# Side-chain replacements in an antibody Fv modelled against an archaeal DUF1805 protein

The target is a DUF1805 domain-containing protein from Archaea, and the sequence used may represent a single domain of it. The site is formed mainly by charged helical residues and a loop rich in small and hydrophobic ones.

Target sequence: MAVVTDAGMVGCGAFDVDALEKFGYPAARVKPAGSASSIETVEDLLRGEIKGANRSACERGVAVGMTGREALDRL

Starting Fv: VH: QVQLVESGGGVVQPGRSLRLSCAASGFTVDDYEMHWVRQAPGKGLEWVAVIWDGEDFTYYTDSVKGRFTISRDNSKNTLYLQMNTLRAEDTAVYYCARVLLVRTPRAHRFMDVWGKGTTVTVSS VL: DIQMTQSPSSLSASVGDRVTITCRASQSVGTDLNWYQQKPGKAPKLLIYAASSLQSGVPSRFSGSGSGTDFTLTISSLQPEDFATYYCQQQYRMPLTFGGGTKVEIK

Folding the sequences together gives this model.
Amino acid sequence: MAVVTDAGMVGCGAFDVDALEKFGYPAARVKPAGSASSIETVEDLLRGEIKGANRSACERGVAVGMTGREALDRL
Amino acid sequence: QVQLVESGGGVVQPGRSLRLSCAASGFTVDDYEMHWVRQAPGKGLEWVAVIWDGEDFTYYTDSVKGRFTISRDNSKNTLYLQMNTLRAEDTAVYYCARVLLVRTPRAHRFMDVWGKGTTVTVSS
Amino acid sequence: DIQMTQSPSSLSASVGDRVTITCRASQSVGTDLNWYQQKPGKAPKLLIYAASSLQSGVPSRFSGSGSGTDFTLTISSLQPEDFATYYCQQQYRMPLTFGGGTKVEIK
């Protein structure tokens, strides 16, 4: 699962955000937040915690420790 | 207990190189986003460079791209700024800074720990 | 790049005065706006993060407000130790940028 914006994306932990950096595409991946056990819905992704972000996402202000929603607001 | 101490500043001629060090204590430098910020005499603060935690991605202000390299050595818990092809406009006090992320309830980031600064003077 | 414009560039005030410093961003930074204090010969010190959150150990006479593009730092009753230069800084997007600074001097 992933949410895509005009500039980039946030996806679940299966996404290879480093591979997307080869294209300069801002990308980050989340893990489940709080009591959630998996990323199954868009809302799970929005509440999830960023565990990885590529260079292009970091340049846009995405950081490890943000929620998926906070990361998407920068993309 | 959390502290940053810069060293390696000095007076050098244009075109020369200088390496600044920023020794961290009370925390592991690799766990945090780390920055260099400079301040020319009588001027304001200018952001210079960042190295992100974990991935060692870097980014630089335009005026130093291709000349400066930010790095860290985790075995020494030390941040570096390698400054090549120095110019008169690089004359400044150089600070290293740690960015902390807190959630209340949204994520917020700020430079919570600054070093004392080290002075670089580029003069003929 | 996001430009940060501080106003005024300097001001003179007396102990006990209310001081207001403004910061305008060239595009929205949400609440990712920090304020720093710097005394001569010293490193900057964080005062306010997230536009309005007071850093631990900072006196309650300091307050911050705003979101988006317009931000204000207020010192409700100026004290002798508050004569310094103040900088706003956006933490929203690279490159990070500071305002030009506001020097607060003794009248």

All structures and binding effects described here are computed, and none comes from an experiment. Binder residues are marked HC (heavy chain) or LC (light chain) and numbered sequentially along each chain, without an antibody numbering scheme. Each step is compared with the parent sequence, the best design up to that point.

The starting model places HC CDR-H2 against target Asn54, Arg55, Cys58 and Glu59, and HC CDR-H3 along the loop from target Ala63 to Met66 and beside Glu70. The LC meets target Glu59, Arg60, Asp73 and Arg74.

## Step 1: HC threonine 58 to glutamate, LC arginine 93 to tyrosine, LC methionine 94 to tyrosine

Computed binding goes down sharply, and the parent sequence is kept. In the parent, HC Thr58 makes a backbone hydrogen bond to target Arg55, LC Arg93 lies against the like-charged target Arg60, and LC Met94 packs against target Glu59 while their backbones hydrogen-bond. The aromatic rings may crowd this patch, but the variant has no reliable pose in which to check.

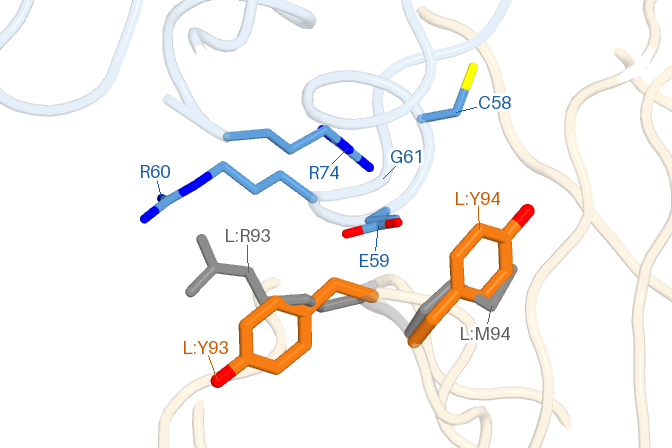
LC arginine 93 to tyrosine and methionine 94 to tyrosine are overlaid on the parent pose near target Glu59 and Arg60, with old side chains gray, new ones orange and target residues blue. These views use one predicted model apiece and draw its polar contacts as dashes; a bond that most other predictions lack is treated as absent in the text.

## Step 2: HC tyrosine 59 to asparagine, HC arginine 109 to lysine, LC tyrosine 92 to phenylalanine

These replacements send computed binding far down and are discarded. HC Tyr59 originally rests on target Glu59 and HC Arg109 on target Ala63, while LC Tyr92 lies against target Arg74 and hydrogen-bonds to the Asp73 backbone. Phenylalanine lacks the hydroxyl that probably makes this bond, although the variant's pose is too uncertain to assign a cause.

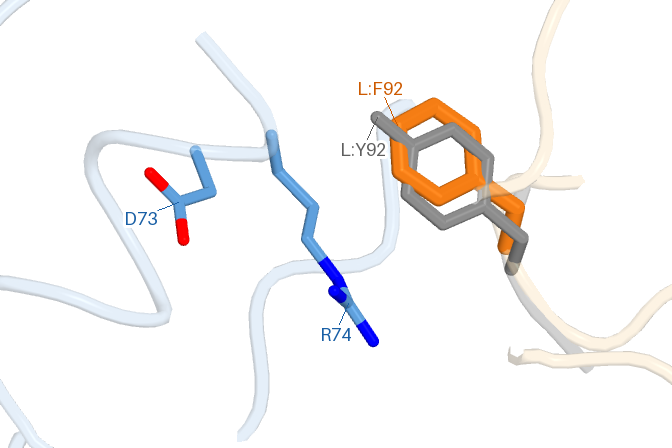
LC tyrosine 92 to phenylalanine is shown with target Asp73 and Arg74.

## Step 3: HC arginine 109 to lysine

On its own, this replacement takes computed binding steeply down, so the parent sequence stands. Lysine keeps the charge but lacks the flat guanidinium group of arginine, which may matter for packing on target Ala63 in this background. No dependable pose emerges. The replacement could by itself account for the loss in step 2.

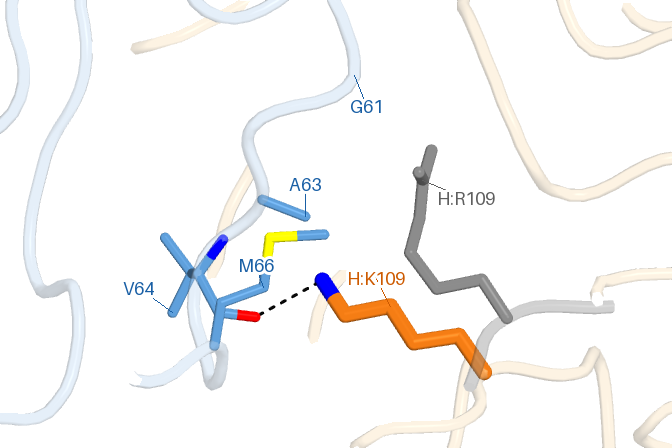
HC arginine 109 to lysine is shown with target Gly61, Ala63, Val64 and Met66.

## Step 4: HC arginine 103 to lysine, HC arginine 106 to lysine, HC arginine 109 to tyrosine

Computed binding goes down by a wide margin, and nothing is retained. In the parent, HC Arg103 hydrogen-bonds to the backbone of target Gly65, HC Arg106 sits near the like-charged target Arg74, and HC Arg109 covers target Ala63. The variant cannot be placed with confidence, so the contributions of these CDR-H3 positions remain unresolved.

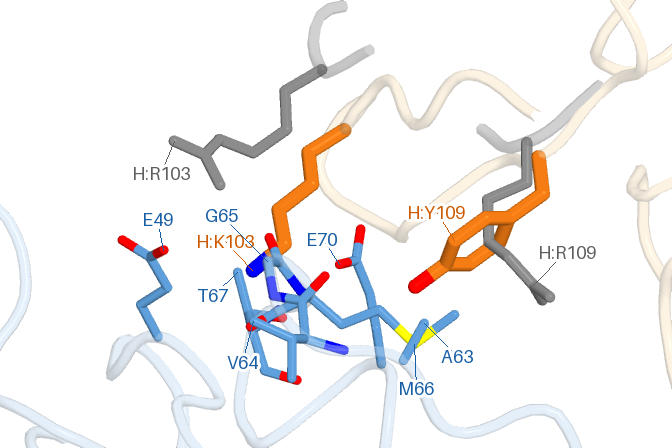
HC arginine 103 to lysine and arginine 109 to tyrosine are overlaid on the parent pose near target Ala63, Gly65 and Glu70.

## Step 5: HC tryptophan 52 to tyrosine, HC threonine 58 to glutamate, HC arginine 109 to histidine

The result is a large drop in computed binding, and the variant is set aside. HC Trp52 spans target Cys58 and Glu59 in the parent, and tyrosine offers less surface. The residues contacting target Arg55 and Ala63 change too, and without a trustworthy pose none can be singled out.

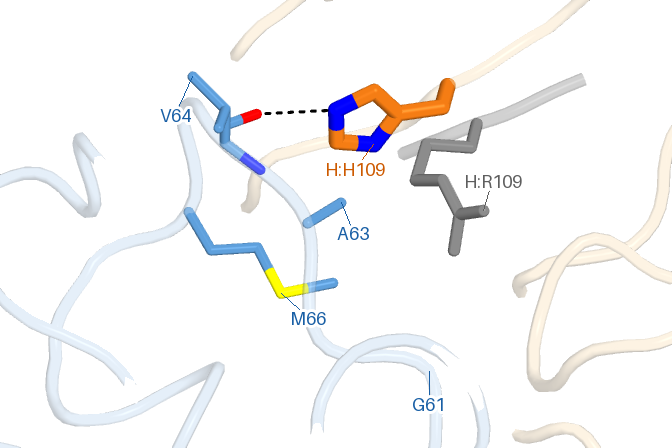
HC arginine 109 to histidine is shown with target Gly61, Ala63, Val64 and Met66.

## Step 6: HC aspartate 53 to valine, HC phenylalanine 57 to leucine

Computed binding goes up, and the variant becomes the parent sequence. HC Leu57 packs against target Asn54 and Arg55 as phenylalanine did, so an aromatic ring appears unnecessary there. HC position 53 has no persistent target contact with either residue. Removing its charge may help CDR-H2 settle, but the effects of the two replacements cannot be separated.

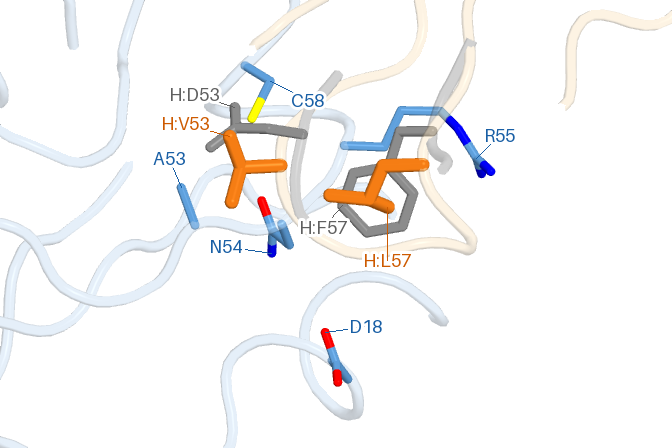
HC phenylalanine 57 to leucine and aspartate 53 to valine are shown with target Asp18, Asn54, Arg55 and Cys58.

## Step 7: HC tyrosine 59 to glutamine

Computed binding is essentially unchanged, and tyrosine stays. HC Gln59 trades ring packing for a hydrogen bond to target Glu59, while HC Arg103 loses its bond to the target Gly65 backbone. The gain and losses may offset each other.

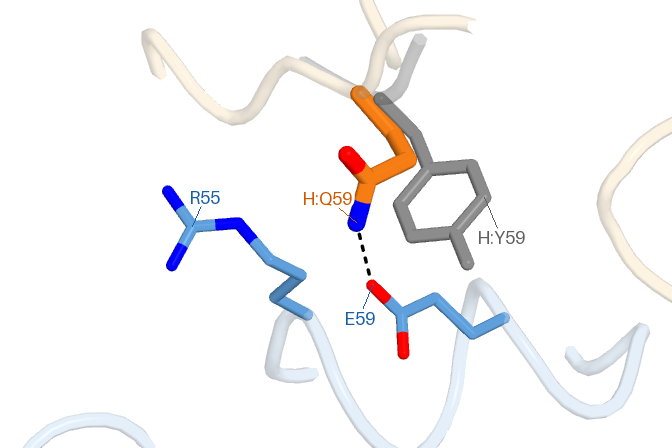
HC tyrosine 59 to glutamine is shown with target Arg55 and Glu59.

## Step 8: HC proline 105 to glutamate, LC valine 29 to isoleucine

This pair leaves computed binding about level and is not adopted. HC position 105 only grazes target Glu70 before and after, and LC position 29 makes no lasting target contact. Their peripheral location probably explains the tolerance.

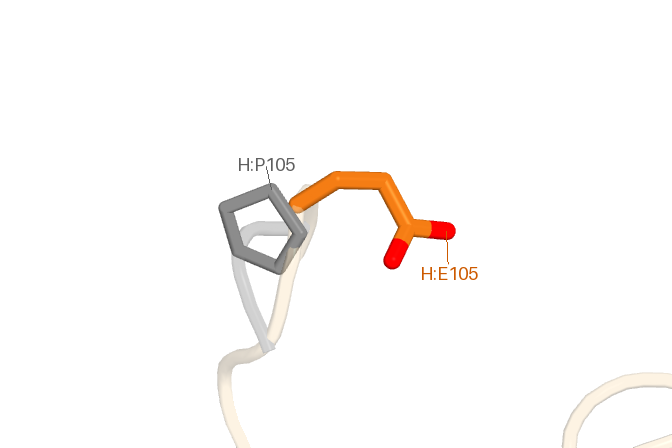
HC proline 105 to glutamate is shown, with no target residue near enough to draw.

## Step 9: HC threonine 58 to alanine, HC arginine 109 to methionine, LC arginine 93 to methionine

Computed binding goes down, leaving the parent sequence in place. HC Ala58 loses the backbone hydrogen bond and only brushes target Arg55, which suggests that the side chain helps position the main chain. HC Met109 still packs on target Ala63, and LC Met93 on target Arg60. Any benefit from removing the repulsion with Arg60 is outweighed in this combination.

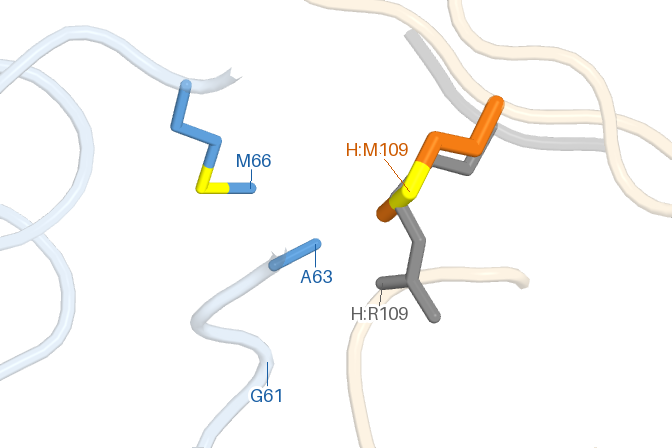
HC arginine 109 to methionine is shown with target Gly61, Ala63 and Met66.

## Step 10: HC tryptophan 52 to glutamate, HC arginine 103 to valine

Here computed binding goes down heavily, and both replacements are dropped. Glutamate puts a negative charge where HC Trp52 covered target Cys58 and the acidic Glu59. Valine can reproduce neither the hydrogen bond from HC Arg103 to target Gly65 nor the salt bridge it makes with target Glu70 in this parent. Either change could be costly, and no reliable pose distinguishes them.

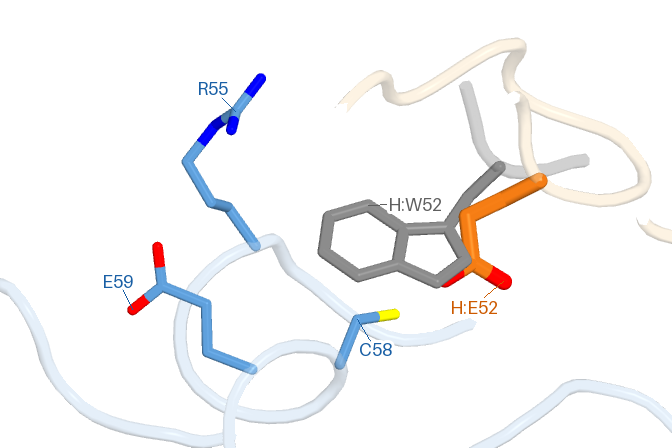
HC tryptophan 52 to glutamate is shown with target Arg55, Cys58 and Glu59.

## Step 11: HC arginine 109 to lysine, HC phenylalanine 110 to tyrosine, LC methionine 94 to serine

Computed binding holds roughly steady, so the parent sequence is kept. HC Lys109 makes only glancing contact with target Gly61 and Ala63, and HC position 110 remains without a stable contact. LC Ser94 preserves both the packing and the backbone hydrogen bond with target Glu59. The contrast with step 3 suggests that the effect of lysine depends on the surrounding sequence.

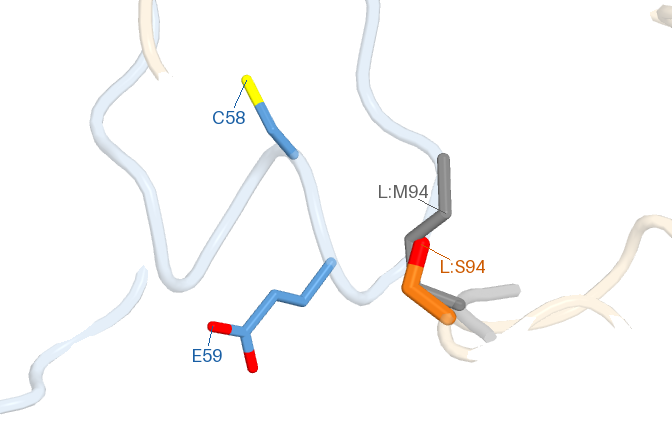
LC methionine 94 to serine is shown with target Cys58 and Glu59.

## Step 12: HC leucine 101 to tryptophan, HC alanine 107 to serine

The pair moves computed binding down and is not carried forward. HC Trp101 lies on target Gly65, as leucine did. HC Ser107 keeps the backbone hydrogen bond to target Glu70, adds a side-chain bond to it and packs on target Met66. However, HC Trp52 loses contact with target Glu59, so added bulk in CDR-H3 may shift the Fv at the expense of CDR-H2.

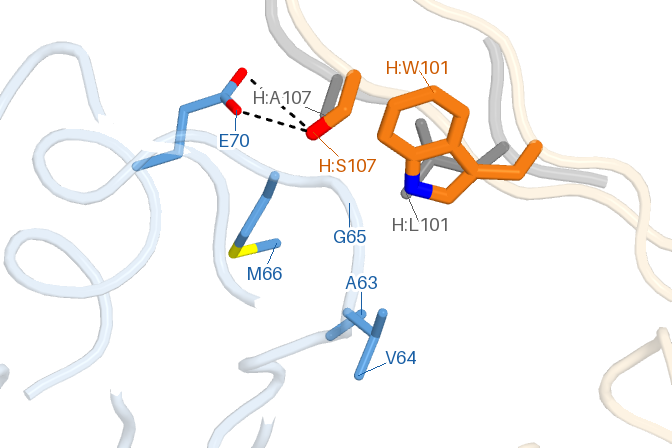
HC alanine 107 to serine and leucine 101 to tryptophan are shown with target Gly65, Met66 and Glu70.

## Step 13: HC tryptophan 52 to leucine, HC leucine 101 to proline, HC arginine 106 to glutamate

Computed binding goes down markedly, and the variant is rejected. HC Leu52 reaches target Cys58 but no longer Glu59, HC Pro101 leaves target Gly65, and HC Glu106 loses arginine's light contact with the acidic target Glu70 and Asp73. HC Arg103 also gives up its bonds to target Gly65 and Glu70, and LC Met94 its packing on target Glu59. New packing of HC Leu57 on target Cys58 and HC Val102 on target Met66 evidently does not compensate.

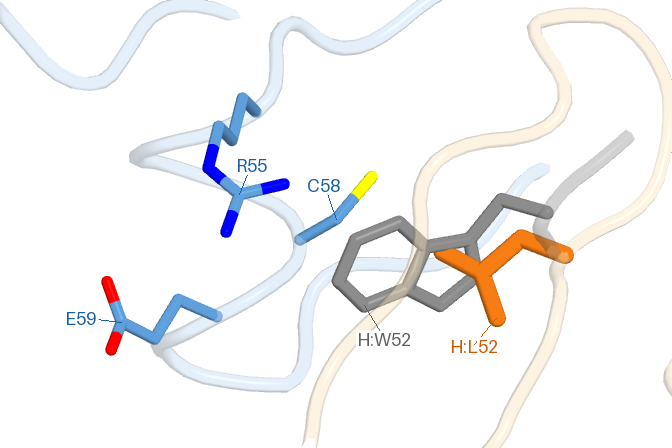
HC tryptophan 52 to leucine is shown with target Arg55, Cys58 and Glu59.

## Step 14: HC threonine 28 to aspartate, HC tyrosine 59 to histidine, HC arginine 109 to lysine

Computed binding goes up with this set, which becomes the parent sequence. HC His59 both packs on target Glu59 and hydrogen-bonds to it, combining the roles of tyrosine and glutamine. HC Lys109 rests on target Gly61 instead of Ala63, while HC position 28 has no steady contact before or after. HC Leu101 gains target Met66, and HC Ala107 packs on target Glu70 as its backbone bond moves from Glu70 to Arg74. CDR-H3 appears to reseat, but no single replacement can be credited.

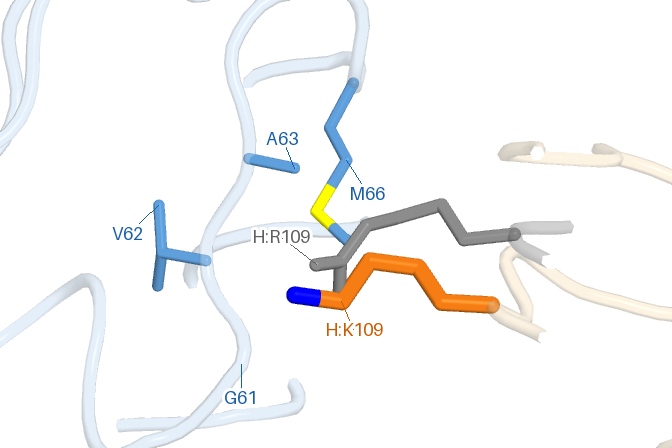
HC arginine 109 to lysine is shown with target Gly61, Val62, Ala63 and Met66.

## Step 15: LC methionine 94 to serine

This single replacement takes computed binding up and joins the parent sequence. LC Ser94 retains the packing and backbone hydrogen bond with target Glu59, so methionine's length seems dispensable. Hydrogen bonds from HC His59 to target Glu59 and from LC Arg93 to the target Arg60 backbone disappear, and the contacts therefore do not explain the gain.

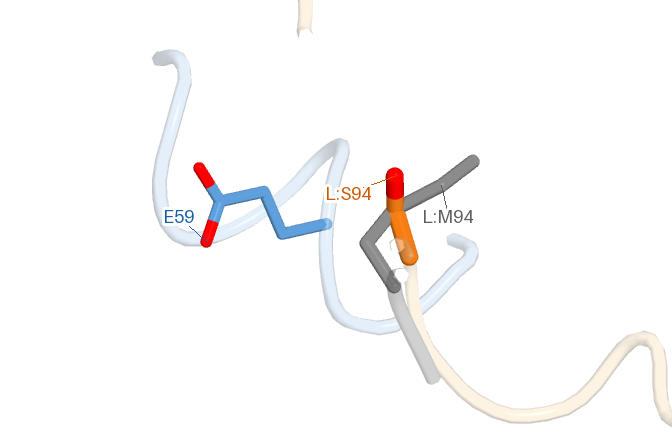
LC methionine 94 to serine is shown with target Glu59.

## Step 16: HC valine 53 to glutamate, HC histidine 59 to tryptophan, LC arginine 93 to aspartate

Computed binding goes far down, and the parent sequence is retained. HC Val53 by now packs on target Val64, a hydrophobic partner poorly suited to glutamate, and tryptophan may crowd target Glu59 where HC His59 fits. LC Asp93 could pair with target Arg60 but would also be near the acidic Glu59. These explanations are tentative because the pose is unresolved.

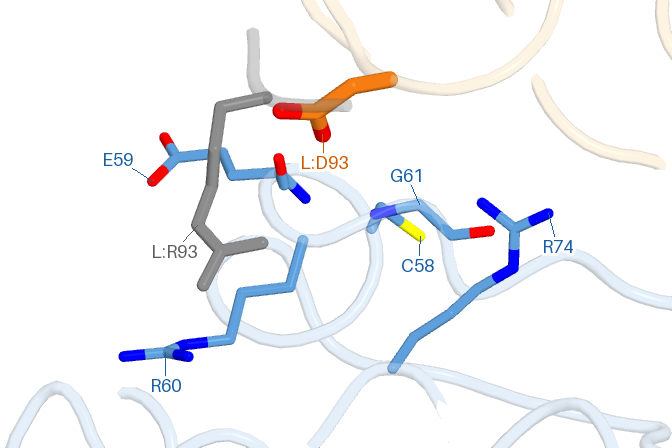
LC arginine 93 to aspartate is shown with target Glu59, Arg60 and Arg74.

## The resulting Fv

The best design is the product of step 15. It carries HC Asp28, Val53, Leu57, His59 and Lys109, together with LC Ser94. Its computed binding is far above that of the starting Fv, and its interface is predicted with confidence.

Final Fv: VH: QVQLVESGGGVVQPGRSLRLSCAASGFDVDDYEMHWVRQAPGKGLEWVAVIWVGEDLTHYTDSVKGRFTISRDNSKNTLYLQMNTLRAEDTAVYYCARVLLVRTPRAHKFMDVWGKGTTVTVSS VL: DIQMTQSPSSLSASVGDRVTITCRASQSVGTDLNWYQQKPGKAPKLLIYAASSLQSGVPSRFSGSGSGTDFTLTISSLQPEDFATYYCQQQYRSPLTFGGGTKVEIK

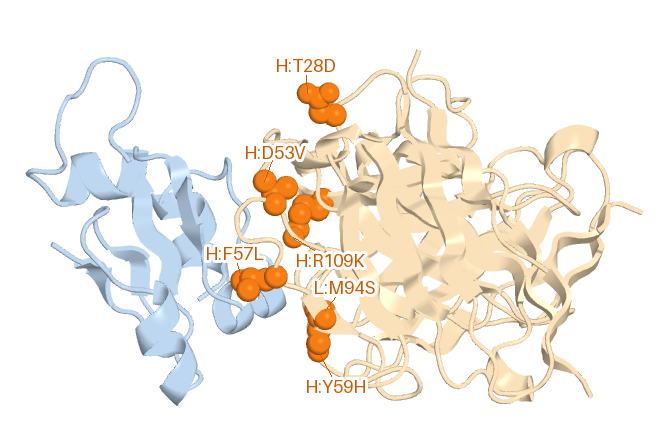
The final complex is shown with the target pale blue, the binder pale orange and side chains that differ from the start as orange spheres.

## What the predictions favor against this target

Around target Cys58 and Glu59, the predictions favor the broad ring of HC Trp52, a compact polar ring at HC position 59, and a small LC residue 94 that keeps its backbone bond to Glu59. Nearby, HC Leu57 covers target Asn54 and Arg55, and HC Thr58 maintains a backbone bond to Arg55.

The target loop is met by aliphatic side chains, with HC Val53 on Val64 and HC Leu101 on Met66. Lysine at HC position 109 fits against target Gly61, but its value depends on the background. The charged helix suits complementary partners: HC Arg103 with target Glu70, HC Arg106 with target Asp73, and LC Asp32 with target Arg74. The small HC Ala107 lies close against that helix.

The predictions disfavor combinations that replace HC Trp52, Thr58 or Arg103, enlarge or constrain HC position 101, or put acidic residues at HC positions 52, 53 or 106. These changes were only tried in groups, so their individual costs are uncertain. Like charges persist between HC Glu55 and target Asp18, which is untested, and between LC Arg93 and target Arg60, where every variant that removes the arginine has lower computed binding.